Designing a minibinder against galactoside O-acetyltransferase

A surface that mixes nonpolar side chains, positive charges and exposed backbone asks a binder to cover the first without leaving the others short of polar partners. This site on galactoside O-acetyltransferase from Bacillota posed that problem: an N-terminal helix rich in hydrophobic and basic residues lay beside a strand available for hydrogen bonding.

Target sequence: MIRKIMLKYLLNKSIKKGLKLGSDCRILGVPNFGSEPYLIKIGDRCTITSGVKFVNHDGGTWVFRREPQYNHIKKYGRIEIGSNCFIGINSIIMPNVKIGNNCVVGAGSIVTKDIPDNCVAVGSPAKVIMSLEEYIQKSEKNRTIFPEVLETSKREYLTNLFWGE

Starting binder sequence: SRAMNDDEEKAIAAAFLDYMKERGKNYTPEDLKTDEGMDALMAFLFKFGLFSPDMLGQDTEVDVKSPLQ

Here is the predicted structure of the unmutated complex.
Amino acid sequence: MIRKIMLKYLLNKSIKKGLKLGSDCRILGVPNFGSEPYLIKIGDRCTITSGVKFVNHDGGTWVFRREPQYNHIKKYGRIEIGSNCFIGINSIIMPNVKIGNNCVVGAGSIVTKDIPDNCVAVGSPAKVIMSLEEYIQKSEKNRTIFPEVLETSKREYLTNLFWGE
Amino acid sequence: SRAMNDDEEKAIAAAFLDYMKERGKNYTPEDLKTDEGMDALMAFLFKFGLFSPDMLGQDTEVDVKSPLQ
């Protein structure tokens, strides 16, 4: 209870700062929506997981912009995520990135470029490694088999399935 | 810091309820779902140094049914 209230509190703060978040989304752990959540749009039915970080500005300019001739150089960018996306744990989304609809971003990815609709992307920098259709077929083949009625706890079932008892 | 476990969560909840009872407020679990109850809980957590984002763990989830704007 308390942990969900804490997460809801943090999410509400980001929304008050202008984060646009669609309907039927799942927010897990605590994503970091950064200093400019008003530059972030996320569609419907997305899952944003723990440790995902949204980067809307380029702080690297501080290497040179203390000098008067460069003080005007400030770099910001928007981030857009379509609908029905899954953003894996600890991923980083860089400024001026658009992730399309029905995308999966693998855990620990650094997304520096746009991702087209219906793609699975992973890595640092993130690269498209397969279509959503291919991912579905691979997932079906590699799924964990459950009985129609689970007679034990999930913990007991999975423990026996993977380790044998 | 480590993610909060269930026993720690119960202990903090009990401490909060006792703290509010001493102030003449008997909160129920339903009261914690209101904005007023959530604000009171968060104020308690901040006051006693019990709030850290790391305490949420990876599996804490909030479902957003409609835009919250």

All structures and binding outcomes described here were computed, and none was measured experimentally.

The 69-residue starting binder met the target helix with its own helices and a long loop, then ran a short strand along the target strand. Each mutant was made from the template, meaning the best design so far, and compared with it. All changes were in the binder.

1. Judged against the template, Met4Gln + Glu9Arg + Pro67Arg conferred greatly diminished predicted binding. In the template, binder Glu9 hydrogen-bonded to the backbone of target Met1, Ile2 and Arg3 and formed a salt bridge with Arg3. Binder Met4 made a backbone hydrogen bond to that arginine, while Pro67 rested on target Ser23. The mutant could not be placed reliably, so its contacts were unknown. Charge reversal at position 9 was a plausible cause, but this mutant did not separate the three changes.

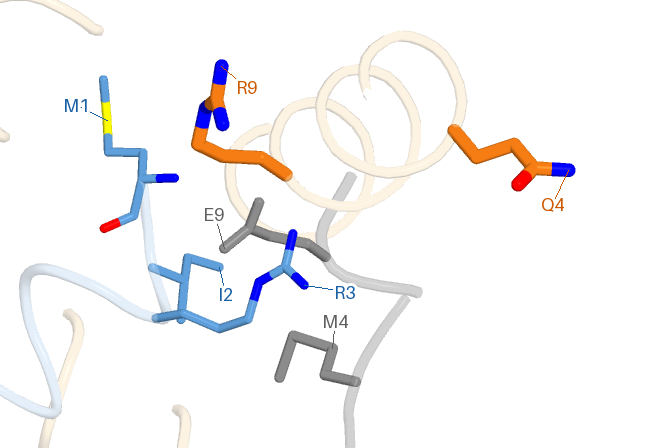
Glu9Arg and Met4Gln, overlaid on the template's pose near target Met1, Ile2 and Arg3, with old side chains gray, new ones orange and target residues blue. In every panel, a dashed line is a polar contact in that particular model; the text counts only contacts that most of the models share.

2. Against the template, Leu32Glu likely tied on predicted binding and was not kept. Leucine, in the binder's second helix, lay against target Met1. Glutamate retained that contact and reached target Ile5, although binder Glu9 lost its hydrogen bond and packing with Met1. The methylene groups of glutamate may have supplied enough nonpolar surface to stand in for leucine.

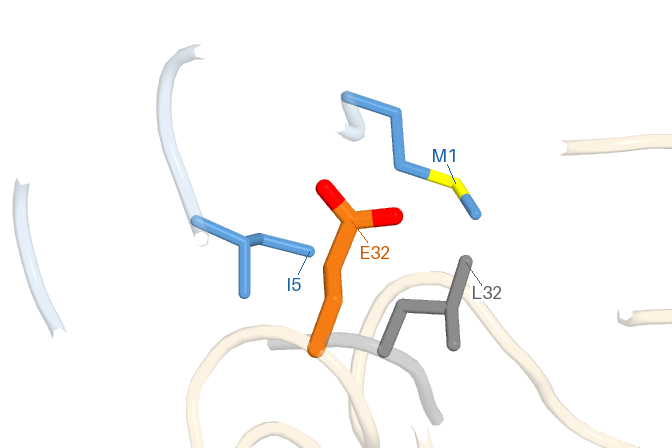
Leu32Glu beside target Met1 and Ile5.

3. The binder bearing Glu9Arg alone was predicted to stick to the target far worse than the template. No dependable bound arrangement emerged. Glutamate, in the binder's first helix, had suited the start of the target helix, where backbone NH groups lack their usual partners and target Arg3 added positive charge. Arginine cannot accept those hydrogen bonds and would be expected to repel Arg3. This change was thus sufficient for a large predicted loss without its companions from the first mutant.

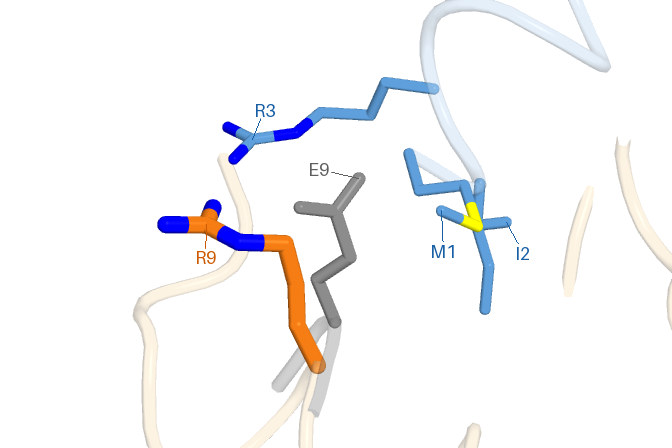
Glu9Arg overlaid on the template's pose, with target Met1, Ile2 and Arg3.

4. Judged against the template, Asn5Thr conferred essentially no change in predicted binding. Asparagine and threonine each only grazed target Arg3 from the binder's N-terminal loop. Exchanging one small polar group for another at the margin of the interface apparently mattered little, and Asn5 stayed.

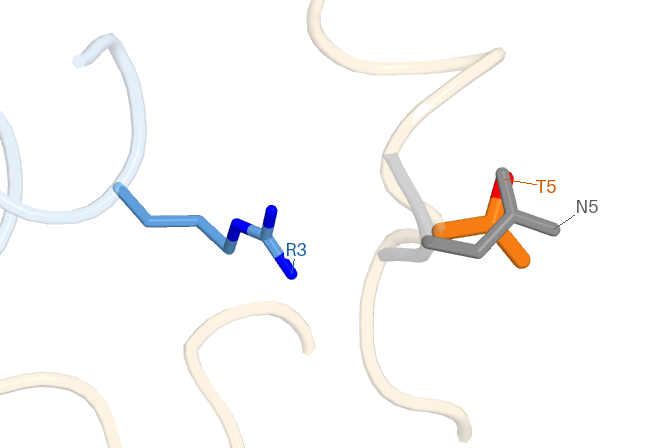
Asn5Thr near target Arg3.

5. Ser66Thr likely tied with the template on computed binding. Either hydroxyl-bearing residue, in the loop after the binder's strand, made only glancing contact with target Ser23. Neighboring binder Pro67 gained a contact with target Gly22, but this brought no evident advantage, and serine was retained.

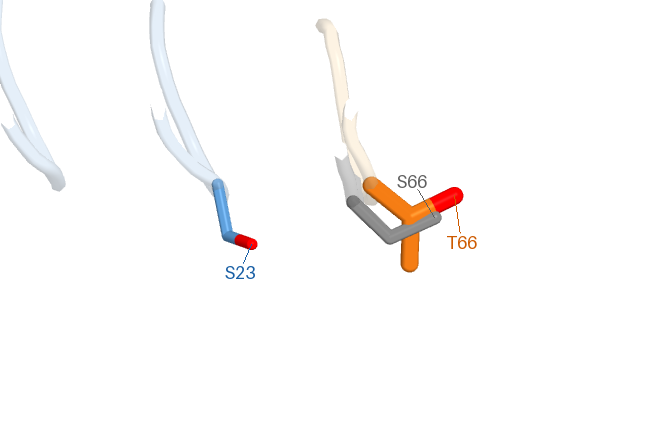
Ser66Thr near target Ser23.

6. The binder bearing Met55Phe was predicted to stick about as well as the template. Methionine, in the long loop, rested against target Met6, whereas phenylalanine merely brushed target Arg3 and Met6. The looser contact may have been tolerated because binder Met42, Leu45, Phe51 and Leu56 also surrounded Met6. The change was not carried forward.

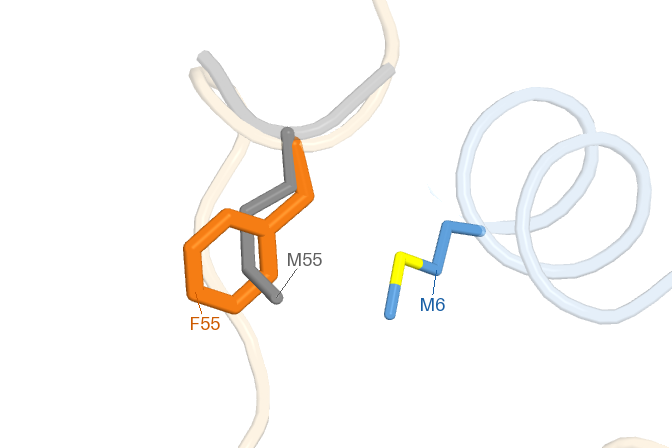
Met55Phe beside target Met6.

7. Judged against the template, Glu9Phe + Lys65Arg conferred sharply diminished predicted binding. The mutant's position on the target was uncertain. Binder Lys65 had only skirted target Ser23 and Asp24, and arginine preserved its charge. Phenylalanine at position 9, however, could reproduce neither the hydrogen bonds to the target backbone nor the salt bridge with target Arg3. Loss of the carboxylate was the likelier explanation, although the changes were not tested separately.

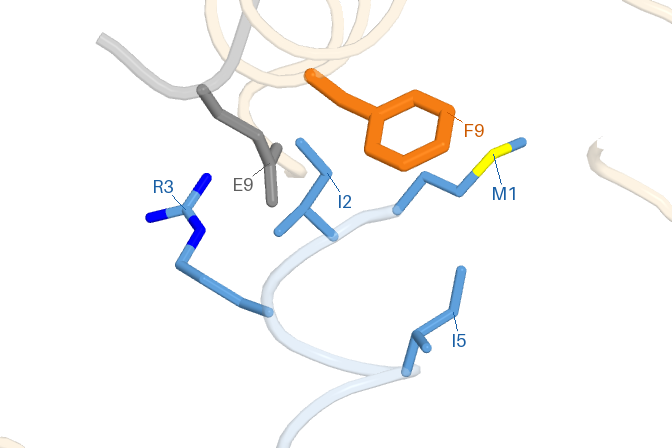
Glu9Phe overlaid on the template's pose, with target Met1, Ile2, Arg3 and Ile5.

8. Against the template, Asp6Glu + Glu9Asp + Leu32Phe likely lost on predicted binding. Binder Asp6 and Glu9 had both paired with target Arg3, and Leu32 had touched target Met1; the new contacts could not be assigned with confidence. Both acids kept their charge, but one grew by a methylene group and the other shrank by one. Their reach may therefore have mattered, though the bulkier ring at position 32 could also have been responsible. The starting design remained the template.

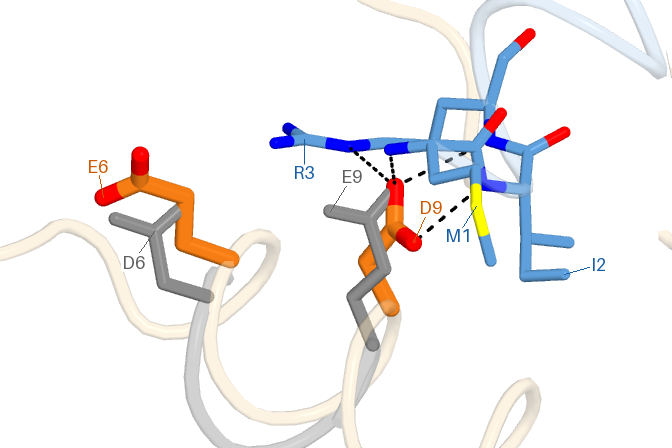
Glu9Asp and Asp6Glu near target Met1, Ile2 and Arg3.

9. The binder bearing Leu56Ile was predicted to stick far better than the template. From the long loop, leucine had contacted target Arg3, Met6, Leu7 and Val30. Isoleucine kept the hydrophobic partners, left Arg3 and gained target Gly29. Elsewhere, binder Thr60 and Val64 lost packing against target Leu7 and Cys25, respectively. Because the two side chains are isomers, the gain pointed to shape: branching nearer the backbone may have fitted better between the target's helix and the loop following its strand. This mutant became the template.

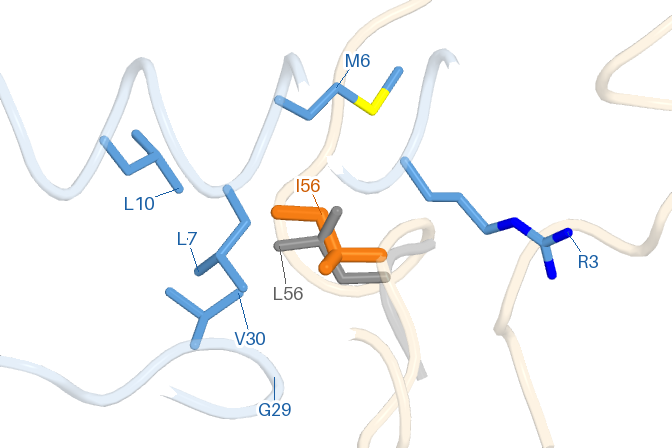
Leu56Ile among target Arg3, Met6, Leu7, Leu10, Gly29 and Val30.

10. Judged against the new template, Gln58Val conferred no appreciable change in modelled binding. Glutamine, farther along the binder loop, now lay against target Ile89, and valine touched both Ile89 and target Ser50. Adding a nonpolar contact with the serine seemed to offer little, so Gln58 stayed.

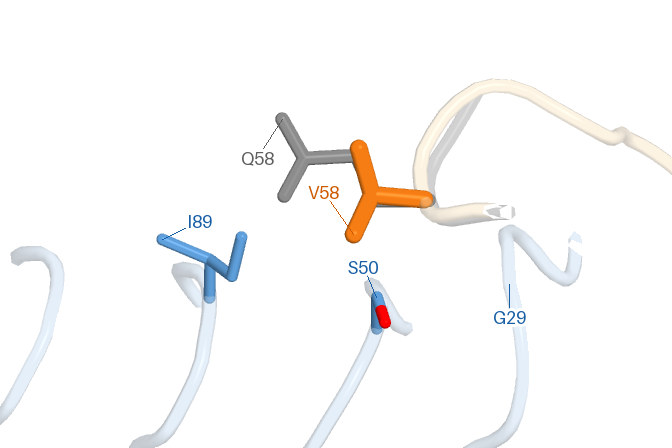
Gln58Val near target Gly29, Ser50 and Ile89.

11. Against the template, Asp35Gln + Gln58Asp likely won on predicted binding. Binder Asp58 touched target Ser50 and Ile89, as valine had, but also hydrogen-bonded to the serine. Position 35, in the third helix, had no persistent target contact before or after. Binder Met42 gained contact with target Ile5, while Lys65 lost a backbone hydrogen bond to target Asp24. The bond to Ser50 offered a reasonable explanation, but an indirect effect of Gln35 could not be excluded. Both changes entered the template.

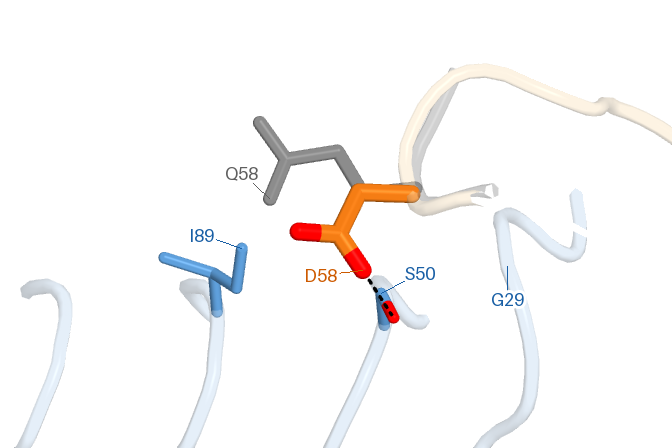
Gln58Asp near target Gly29, Ser50 and Ile89.

12. The binder bearing Pro53Leu + Asp58Gln + Glu61Val was predicted to stick worse than the template. Loop position 53 kept its contact with target Leu10, but restoring Gln58 removed the hydrogen bond to target Ser50. In the binder's strand, Val61 still touched target Leu28 and gained a backbone hydrogen bond to target Lys4, yet gave up glutamate's salt bridge with target Arg26. Binder Met4 and Met42 also parted from target Met6 and Ile5, respectively. Removing either acid might have contributed, as might replacing the rigid proline. None of the changes was kept.

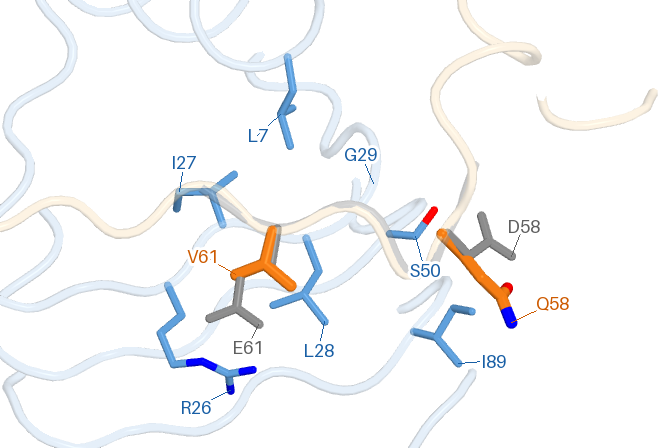
Glu61Val and Asp58Gln with target residues including Arg26, Leu28, Ser50 and Ile89.

13. Judged against the template, Pro29Ile + Met38Gln + Asp63Val conferred improved predicted binding. In the binder's second helix, Ile29 reached target Met1, where proline had made no lasting contact. In the third, Gln38 preserved methionine's contact with target Ile5 and added a hydrogen bond to target Lys8, a natural partner for an amide oxygen. Strand position 63 remained at the fringe of target Cys25 and Arg26, although valine generally favors strand structure. Any of these effects could have helped, and all three changes were carried forward.

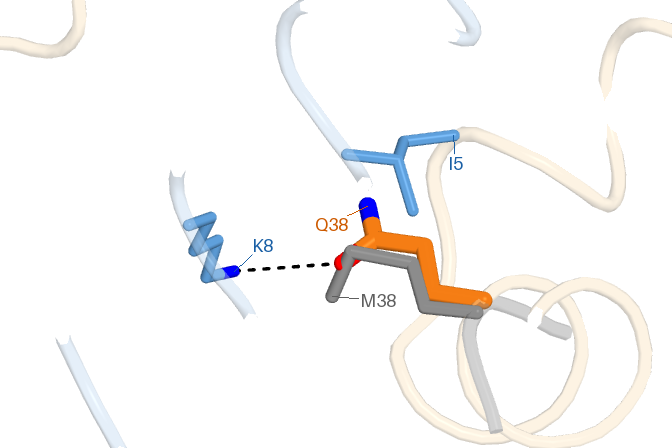
Met38Gln beside target Ile5 and Lys8.

14. Against this template, Ile56Gln likely lost on predicted binding, by a wide margin. Glutamine stayed against target Gly29 and Val30 and touched Arg3, but abandoned Met6 and Leu7. Binder Met4, Glu9 and Pro53 lost packing with target Met6, Met1 and Leu10, respectively, although Leu32 gained contact with target Ile5. A polar amide was probably ill suited to the hydrophobic face of the target helix. Isoleucine was retained.

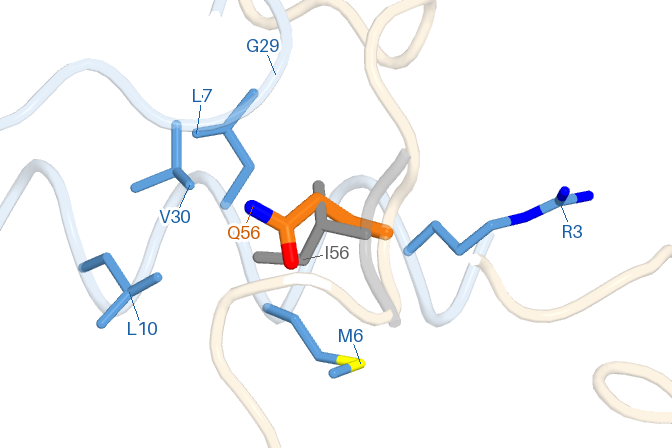
Ile56Gln among target Arg3, Met6, Leu7, Leu10, Gly29 and Val30.

15. The binder bearing Glu9Arg + Glu61Asp was predicted to stick far worse than the template. Binder Arg9 still touched target Ile2, but lost the hydrogen bonds to the target backbone and put positive charge close to target Arg3. Binder Asp6 lost its own salt bridge to Arg3, and Met4 and Ile29 separated from target Met6 and Met1, respectively. Asp61, by contrast, kept the salt bridge with target Arg26 and added a salt bridge and a backbone hydrogen bond to target Lys4. Given the third mutant, Glu9Arg was the probable cause. Neither change was kept.

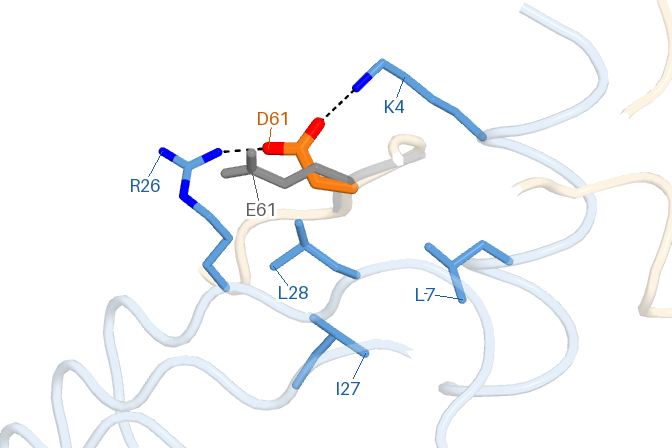
Glu61Asp near target Lys4, Leu7, Arg26, Ile27 and Leu28.

16. Judged against the template, Ile56Phe conferred greatly diminished predicted binding. Phenylalanine retained all of isoleucine's partners and added target Arg3 and Leu10. However, binder Gln38 lost its hydrogen bond to target Lys8, while Met42 and Pro53 lost contact with target Ile5 and Leu10, respectively. The large ring may have made room for itself at the expense of the surrounding interface. Together with leucine and glutamine, it suggested that this position needed a particular shape as well as hydrophobicity. The template stood.

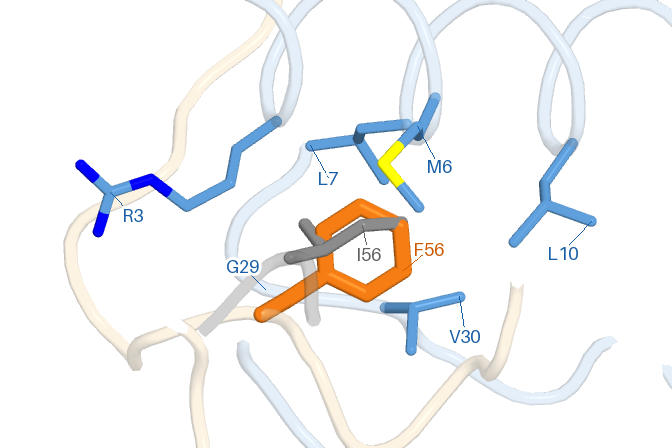
Ile56Phe among target Arg3, Met6, Leu7, Leu10, Gly29 and Val30.

The best design was the thirteenth mutant, carrying Pro29Ile + Asp35Gln + Met38Gln + Leu56Ile + Gln58Asp + Asp63Val. It was predicted to bind far better than the starting design, and its interface was modelled with confidence.

Final binder sequence: SRAMNDDEEKAIAAAFLDYMKERGKNYTIEDLKTQEGQDALMAFLFKFGLFSPDMIGDDTEVVVKSPLQ

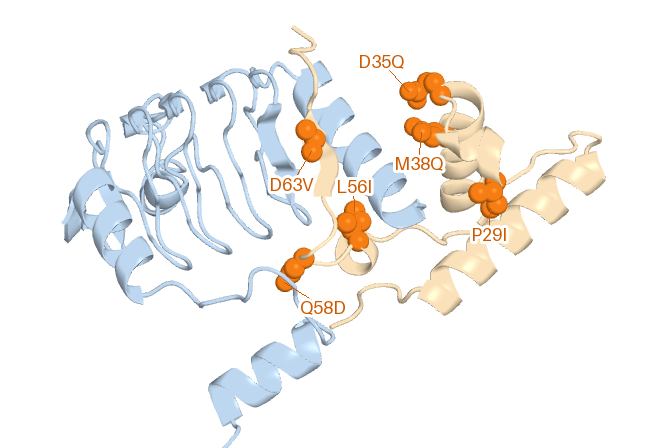
The final complex, with the target pale blue, the binder pale orange and side chains differing from the start shown as orange spheres.

For this target, the predictions favored glutamate at binder position 9, capping the target helix and joining Asp6 in pairing with target Arg3. At position 56 they strongly favored compact, beta-branched isoleucine, set against target Met6, Leu7, Gly29 and Val30. Binder Leu41, Met42, Leu45, Phe46 and Phe51 supplied nonpolar cover for the target helix, while Thr60, Val62 and Val64 paired with backbone in and beside the target strand, though none of these was varied.

The favored design also offered Asp58 to target Ser50, Gln38 to target Lys8, Ile29 to target Met1 and Glu61 to target Arg26, but support for each came only from combined changes. Single changes at binder positions 5, 32, 55 and 66 made little difference. The predictions argued against arginine, and probably phenylalanine, at position 9, and against a polar or bulky side chain at position 56, even one that touched more of the target.